# Reviewing replacements in a nanobody against an integron gene cassette protein

The target, an integron gene cassette protein from Alteromonadaceae: MNRPHSRADHARRNTRRNPLRKSNSAQYENIDKQILALHQAMVKKLIAKPELRQHVIDTIELRYANGQLRHGGYLVWSCLMECIDDTPDSFIEGVLADTPQMRKLRRRTPFVNVLTEQEREQALLG

The starting binder, a nanobody of 113 residues: EVQLVESGGGVVQPGGSLRLSCVASRISIKNSIMAWYRQTPGNQRDWLATILTGSLTKYADSVKGRFTVSRDNAKNTVYLQMNSLRPEDTALYYCRDFDNDYWGQGTLVTVSS

Structure prediction before any mutation:
Amino acid sequence: MNRPHSRADHARRNTRRNPLRKSNSAQYENIDKQILALHQAMVKKLIAKPELRQHVIDTIELRYANGQLRHGGYLVWSCLMECIDDTPDSFIEGVLADTPQMRKLRRRTPFVNVLTEQEREQALLG
Amino acid sequence: EVQLVESGGGVVQPGGSLRLSCVASRISIKNSIMAWYRQTPGNQRDWLATILTGSLTKYADSVKGRFTVSRDNAKNTVYLQMNSLRPEDTALYYCRDFDNDYWGQGTLVTVSS
């Protein structure tokens, strides 16, 4: 009987069960909001700076070739990158879509090295 | 569980047209990324067309200009309009959503004299 106790242990255990679950759920929602905020900045920059697009395209192709991106995700990211010049509003809408499928895709975004550290910090501030 | 049912296949002469349908249940196609594939015996499945959320579409070069993908959200149905059909379009045709890892039975299209 070596449990240091009693109310503190029970409160901590109960609190950990309930608040950790709610805290984890709020953390995941916060993470997806941060990812979305980053993509809001990244779509603008990719439209404005065509020289960054080839690195994104290369990332998509590499991940697909290595089995790190499933065929459906490959088609979506490829389609979005092909439309930037002709229909930039469709590119923005597609990348930022509030759907479960697009949230999954943004979590493993091929938009690597698009933002500088300063730009990333600015996007997360709001 | 998500169910996708393809239909509209049949026998058609070269130069003819068919419209395939894909009726979805347990998902809303309005919020889904949908695609069409086809397969001939002994070969891998070939991607044909994708329709993203909204109306943005992408086509394989082999069908561009002849095939059109569209959706009817009220009927929860995705369509593939196939025009100027050729004998090499003979295949089993499948639709898929983005997250679906299985293949159904598909719908058979035969283009022959």

Residues are numbered sequentially along each chain, without an antibody numbering scheme. All structures and binding effects here were computed, and experiments might show something different.

The site was mostly helical and centred on the target's His71 to Cys83. From the binder's framework, Tyr37 hydrogen-bonded to His71, and Trp47 lay against His71 and Leu75. Ile33 of CDR1 met Val76. In CDR2, Leu52 covered Cys79 and Leu80, Leu56 reached Cys83 and Ser90, and Lys58 formed a salt bridge with Glu82. In CDR3, Phe98 rested on the surface around Gly72, while Asp99 and Asp101 paired with the target's Lys104 and Arg70.

Every replacement was made in the binder, on the best design so far, called the baseline.

## F98L

By the model's reckoning, the F98L mutant was a weaker binder than the baseline. Phe98 had spread over the target's Gly72, Gly73, Gln101 and Leu105, and with leucine the binder could not be placed reliably. Glycines leave a flat surface, which the ring may have covered better in this setting.

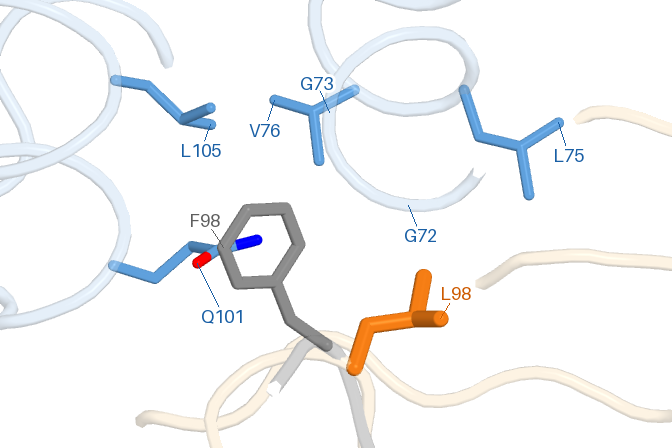
F98L near the target's Gly72, Gly73, Gln101 and Leu105, with the old side chain gray, the new one orange and target residues blue, as in all close-ups. Each close-up shows one of several predicted models, with close polar atoms joined by dashes; the description keeps to bonds found in a majority of the models.

## T57L/D99Q

Adding T57L/D99Q was expected to weaken binding. The binder's Thr57 had only grazed the target's Cys79, whereas Asp99 had paired with Lys104. Neutral glutamine cannot keep that salt bridge, but with two replacements and no dependable pose, the cause stayed open.

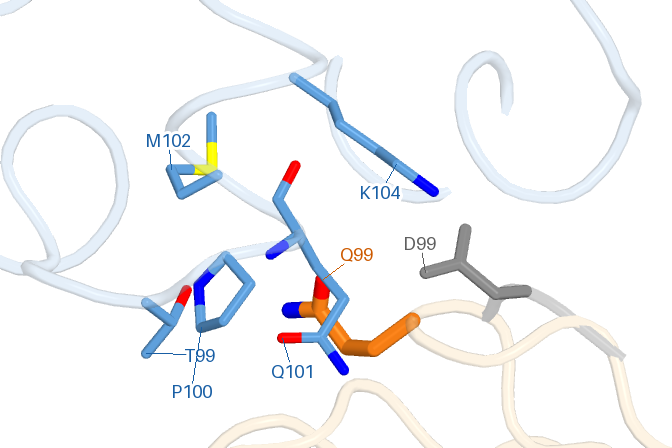
D99Q laid onto the earlier pose, near the target's Gln101 and Lys104.

## I33S/T50N/L52I

Set against the baseline, I33S/T50N/L52I was predicted to bind about equally well. Ser33 traded packing on the target's Val76 for a hydrogen bond to Gln101. Asn50 sat more closely on Leu75, and Ile52 added Val76 to its hold on Cys79 and Leu80. The binder's Phe98 also reached Leu75, and Asp99 hydrogen-bonded to Gln101. These new contacts brought no net benefit, and the baseline stayed.

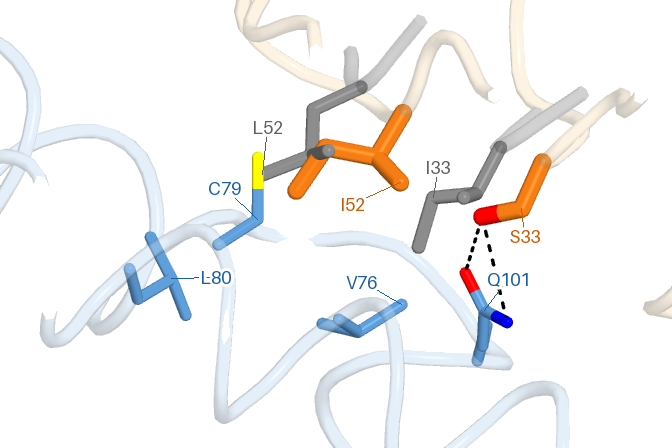
L52I and I33S with the target's Val76, Cys79, Leu80 and Gln101.

## T57I

The model rated T57I a weaker binder than the baseline, and its pose was uncertain. Thr57 had hardly met the target, so the contacts did not explain this. It did suggest that D99Q need not have caused the earlier decline.

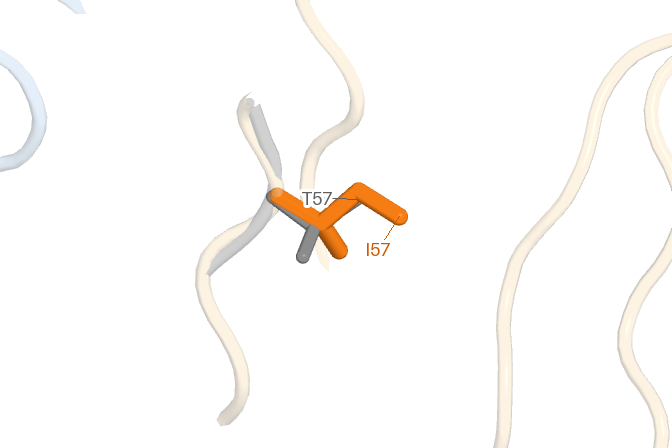
T57I laid onto the earlier pose, with no target residue close enough to draw.

## L52F/F98E

Introducing L52F/F98E was predicted to loosen binding, and no clear pose emerged. Phenylalanine may have crowded the target's Cys79 and Leu80, where Leu52 had fitted. Glutamate also put a charge where Phe98 had covered an uncharged patch. Either could have been responsible.

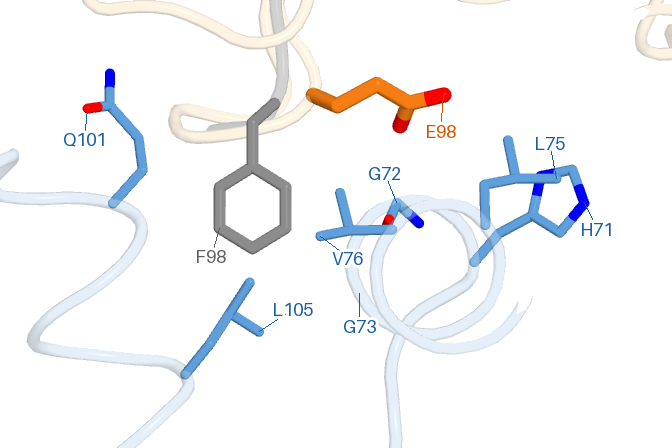
F98E laid onto the earlier pose, near the target's Gly72, Gly73, Gln101 and Leu105.

## G54V/F98P

Compared with the baseline, G54V/F98P was a far stronger binder in the prediction, and it became the new baseline. Gly54 had made no lasting contact, but Val54 reached the target's Glu93 and Gly94. Pro98 kept Gly72 and picked up Leu75, giving up Gly73, Gln101 and Leu105.

Elsewhere, the binder's Ile33 gained Gly72, Thr50 gained Leu75 and Leu52 gained Val76. A new foothold for CDR2 and a compact residue in CDR3 may together have seated the binder more closely, though neither was tested alone.

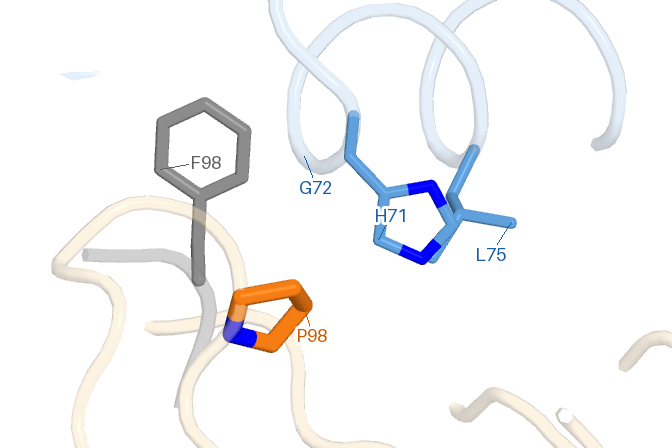
F98P with the target's His71, Gly72 and Leu75, the old binder laid onto the new pose.

## S32H/P98L

By the model's estimate, S32H/P98L bound far more weakly than the baseline. Neither serine nor histidine at 32 held a steady contact. Leu98 kept the target's Leu75 and made a backbone hydrogen bond to Gln101, but left Gly72. The pose shifted, taking the binder's Ile33 off Gly72 and Val54 off Glu93 and Gly94. Those losses probably outweighed the new bond.

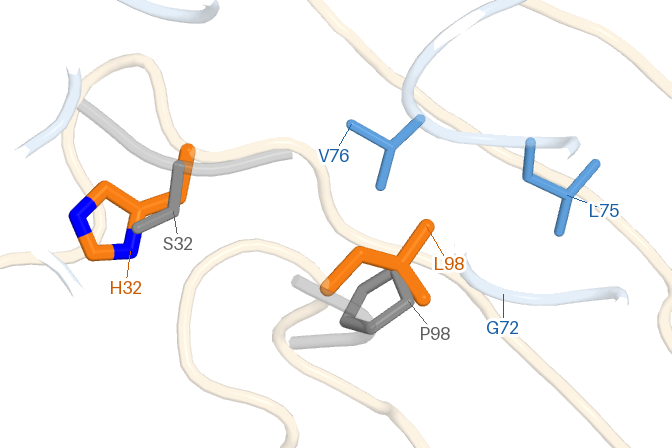
P98L and S32H with the target's Gly72, Leu75 and Val76, the old binder laid onto the new pose.

## T50R/L52K/P98S

Adding T50R/L52K/P98S was expected to make binding much weaker, and the model found no convincing placement. The three original residues had covered the target's Gly72, Leu75, Val76, Cys79 and Leu80. Burying long, charged side chains on such a nonpolar face costs them their contact with water, a plausible cause, although serine at 98 may have contributed.

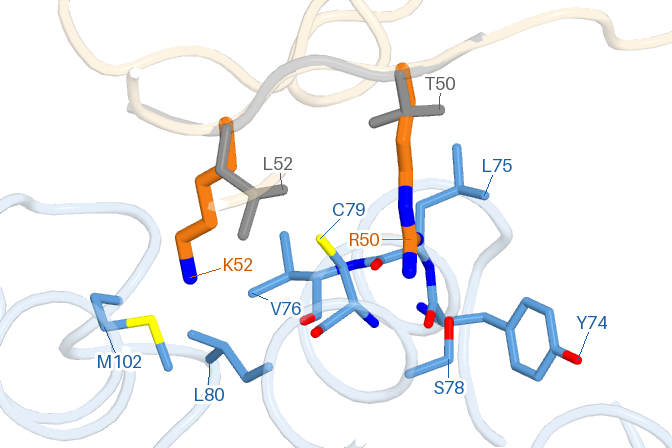
L52K and T50R laid onto the earlier pose, near the target's Leu75, Val76, Cys79 and Leu80.

## I33N/D99G

Relative to the baseline, I33N/D99G was predicted to be a stronger binder, and both replacements were carried forward. Asn33 stayed on the target's Val76 but lost Gly72. Asp99, by then resting on Gln101 without its original salt bridge, gave way to a glycine with no steady contact. The contacts did not account for the gain. Removing an unpaired charge or freeing the loop may have helped.

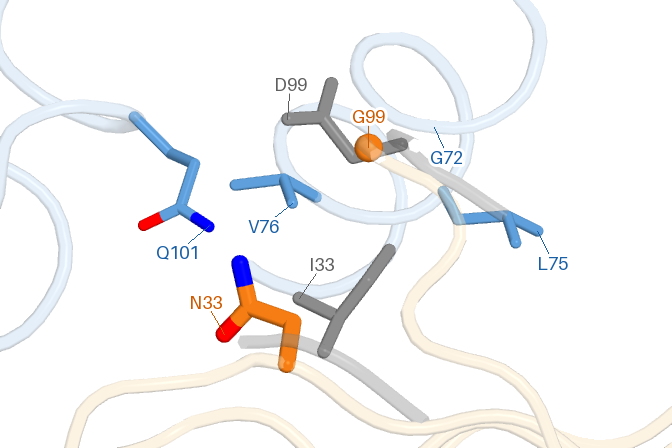
I33N and D99G with the target's Gly72, Val76 and Gln101.

## N31V/V54P/L56R

The model judged N31V/V54P/L56R a far weaker binder than the baseline and could not settle on a pose. Asn31 had only brushed the target's Thr99 and Gln101, while Val54 had held Glu93 and Gly94, and Leu56 had held Cys83 and Ser90. Proline could have distorted CDR2, and arginine could have crowded Cys83, but the effects were not separated.

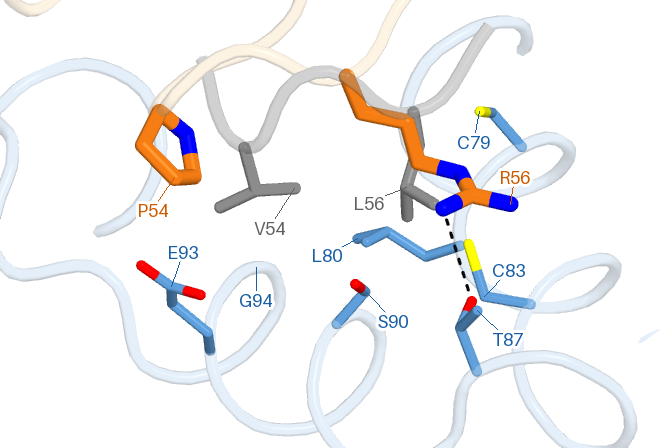
L56R and V54P near the target's Cys83, Ser90, Glu93 and Gly94.

## L56D/P98S

With L56D/P98S added, predicted binding was much weaker and the pose was unreliable. Aspartate replaced the leucine on the target's Cys83 and Ser90, bringing a negative charge toward the region of Glu82. Serine replaced the proline on Leu75. Both swapped nonpolar packing for a polar group, and either might have been costly.

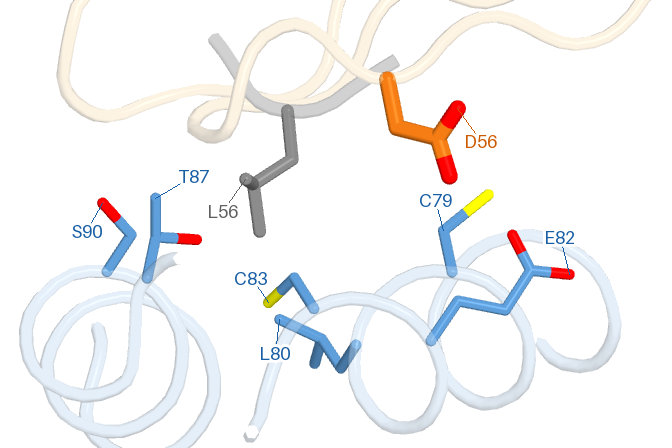
L56D near the target's Glu82, Cys83 and Ser90.

## L56A

Set against the baseline, L56A was a stronger binder in the model, and it became the baseline. Alanine kept the contact with the target's Cys83 and gave up Ser90, which the binder's Val54 now touched. As a lone replacement, it showed that the prediction preferred alanine to leucine here, perhaps because a methyl group let CDR2 lie closer.

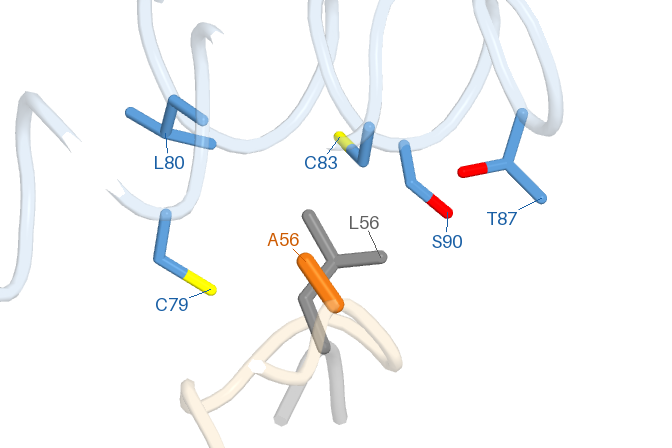
L56A near the target's Cys79, Cys83 and Ser90.

## V54P/A56L/K58V

By the model's reckoning, V54P/A56L/K58V was a far weaker binder than the baseline. Pro54 kept only the target's Glu93, losing Ser90 and Gly94. Leu56 regained Ser90 but undid the preceding improvement. Val58 kept Cys79 while losing Ser78 and the salt bridge to Glu82.

The pose moved, bringing the binder's Asn31 onto Thr99, Asn33 back onto Val76 and Thr50 onto Cys79. These additions apparently could not make up for the disruption of CDR2.

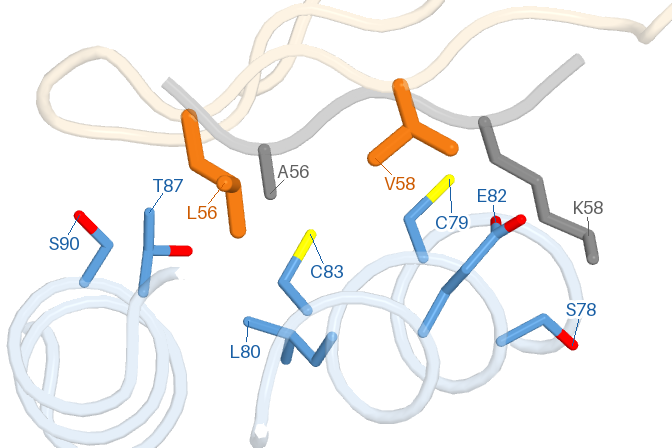
K58V and A56L with the target's Ser78, Cys79, Glu82, Cys83 and Ser90.

## T50R/S55D

Adding T50R/S55D was expected to weaken binding greatly, and it left no trustworthy pose. Thr50 had lightly touched the target's Leu75, and Ser55 had no steady partner. This second decline with T50R suggested too little room for arginine beside the helix, though it was never tested alone.

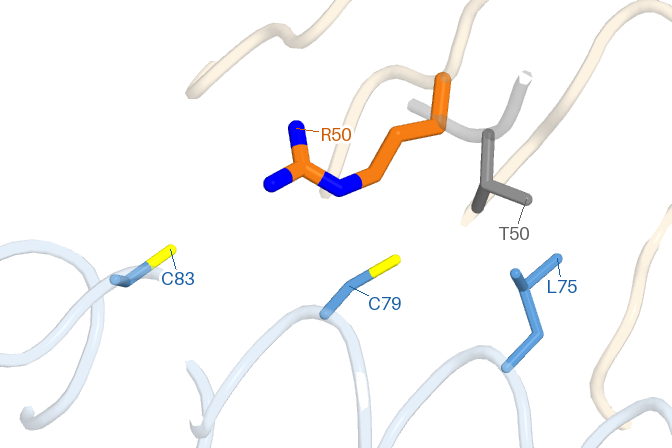
T50R near the target's Leu75, Cys79 and Cys83.

## S32E/T53S/P98L

Against the baseline, S32E/T53S/P98L was predicted to bind more strongly, and all three replacements were kept. Positions 32 and 53 made no steady contact before or after. Leu98 retained the target's Leu75 and added a backbone hydrogen bond to Gln101, which proline, lacking an amide hydrogen, could not have donated. The pose shifted, and the binder's Asn33 gained Val76.

Leu98 had made the same contacts in the poorly rated S32H/P98L mutant, but this time Val54 stayed on Glu93 and Gly94. The value of leucine therefore seemed to depend on the rest of the binder.

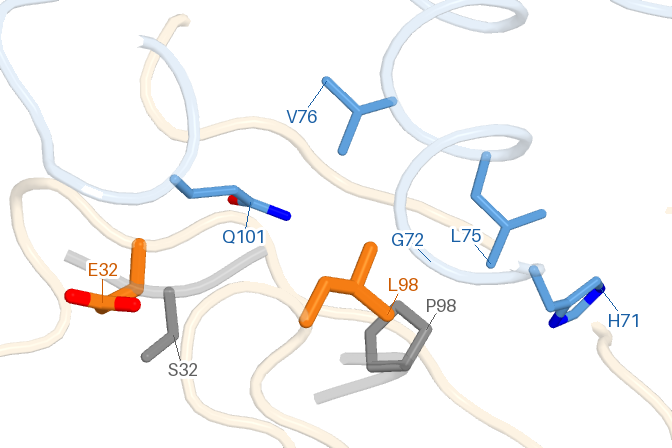
P98L and S32E with the target's Gly72, Leu75, Val76 and Gln101.

## A35W/G99N

The model rated A35W/G99N a far weaker binder than the baseline. Ala35 had just grazed the target's Leu75, whereas tryptophan pressed on Gly72 and Leu75. Asn99 also met Gln101 more fully than glycine had. However, the pose shifted, and the binder's Leu98 lost both Leu75 and its hydrogen bond to Gln101. The added bulk seemed to have displaced an existing anchor.

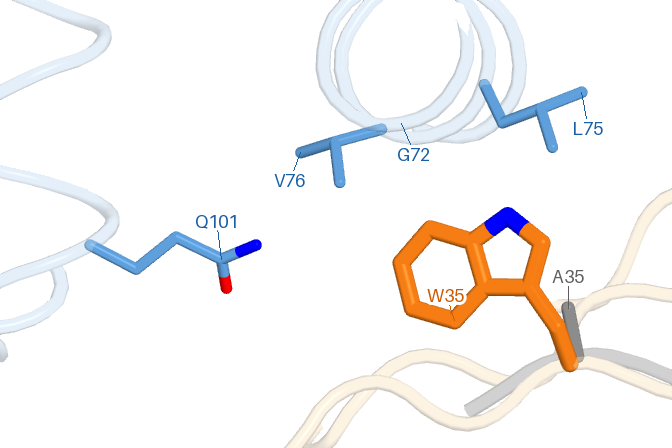
A35W with the target's Gly72, Leu75, Val76 and Gln101.

## L52Y/R96Y

Introducing L52Y/R96Y was predicted to make binding much weaker, with no well-defined pose. Leu52 had fitted against the target's Val76, Cys79 and Leu80, while Arg96 had only skimmed His71 and Gly72. As with L52F, a ring may have been too large at 52, but both mutants carried a second replacement.

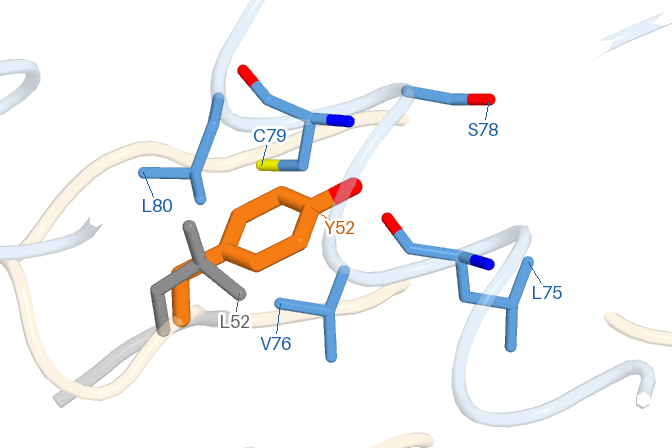
L52Y laid onto the earlier pose, near the target's Val76, Cys79 and Leu80.

## V54H/A56F

Compared with the baseline, V54H/A56F was modelled as a far weaker binder. His54 hydrogen-bonded to the backbone of the target's Ser90 and kept Glu93, but lost Gly94. Phe56 added Cys79 to Cys83, and the binder's Leu98 gained Gly72. The extra contacts did not help, possibly because two rings strained a loop that had been better off with small side chains.

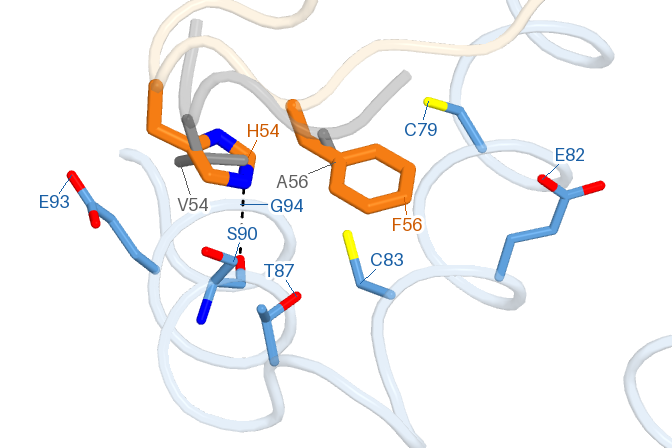
V54H and A56F with the target's Cys79, Cys83, Ser90, Glu93 and Gly94.

## V54T

By the model's estimate, V54T bound about as well as the baseline, which was retained. Threonine kept the target's Ser90 and Glu93 but not Gly94. Its branched shape resembles valine's, suggesting that size mattered more here than a wholly nonpolar surface, and that the Gly94 contact was dispensable.

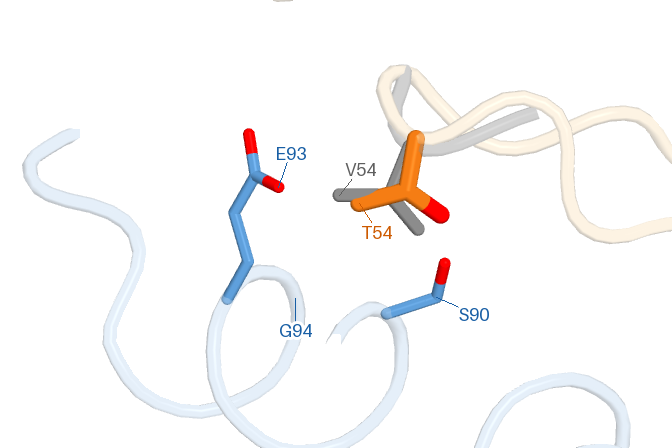
V54T with the target's Ser90, Glu93 and Gly94.

## The resulting design

The best design was the S32E/T53S/P98L mutant: EVQLVESGGGVVQPGGSLRLSCVASRISIKNENMAWYRQTPGNQRDWLATILSVSATKYADSVKGRFTVSRDNAKNTVYLQMNSLRPEDTALYYCRDLGNDYWGQGTLVTVSS

It differed from the start by S32E/I33N/T53S/G54V/L56A/F98L/D99G. Its predicted binding was far stronger, and its interface was modelled with confidence.

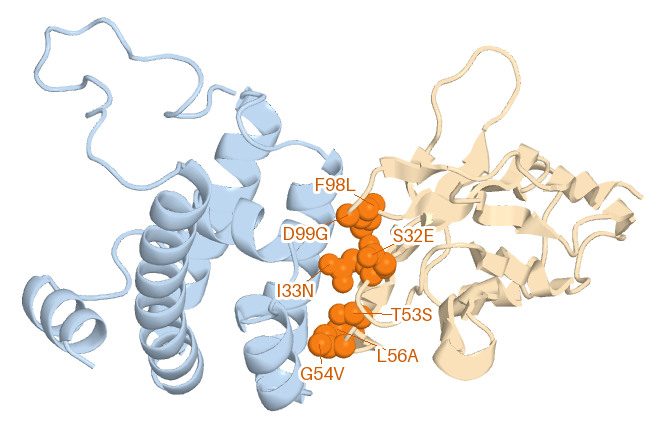
The whole final complex, with the target pale blue, the binder pale orange and side chains that differ from the start as orange spheres.

## What the predictions favored at this site

The predictions favored modest side chains over the target's nonpolar helical face, with polar contacts around it. The binder's Tyr37 and Trp47 held His71 and Leu75 and were never varied. Position 52 suited an aliphatic residue against Val76, Cys79 and Leu80, with Thr50 alongside on Cys79. Position 54 suited a small branched residue, valine or threonine, against Ser90 and Glu93. At 56, alanine on Cys83 was preferred to leucine, the clearest isolated gain.

Among the polar contacts, the binder's Lys58 kept its salt bridge to Glu82, Asn31 rested on Thr99, and Asn33 packed on Val76 while hydrogen-bonding to Gln101. Leu98 covered Leu75 and made a backbone hydrogen bond to Gln101, with glycine next to it at 99. Leucine at 98 appeared in an improved design only after other positions had changed.

The predictions went against mutants with charges at binder positions 50, 52, 56 or 98, rings at 35, 52, 54 or 56, serine at 98, or valine in place of Lys58. Most of that evidence came from combined replacements, so it leaves the individual culprits uncertain. Leucine or isoleucine at 57 also fared poorly, despite that position's scant contact. Overall, the model favored a close fit that preserved the CDR2 and CDR3 footholds together over bulk that merely touched more of the target.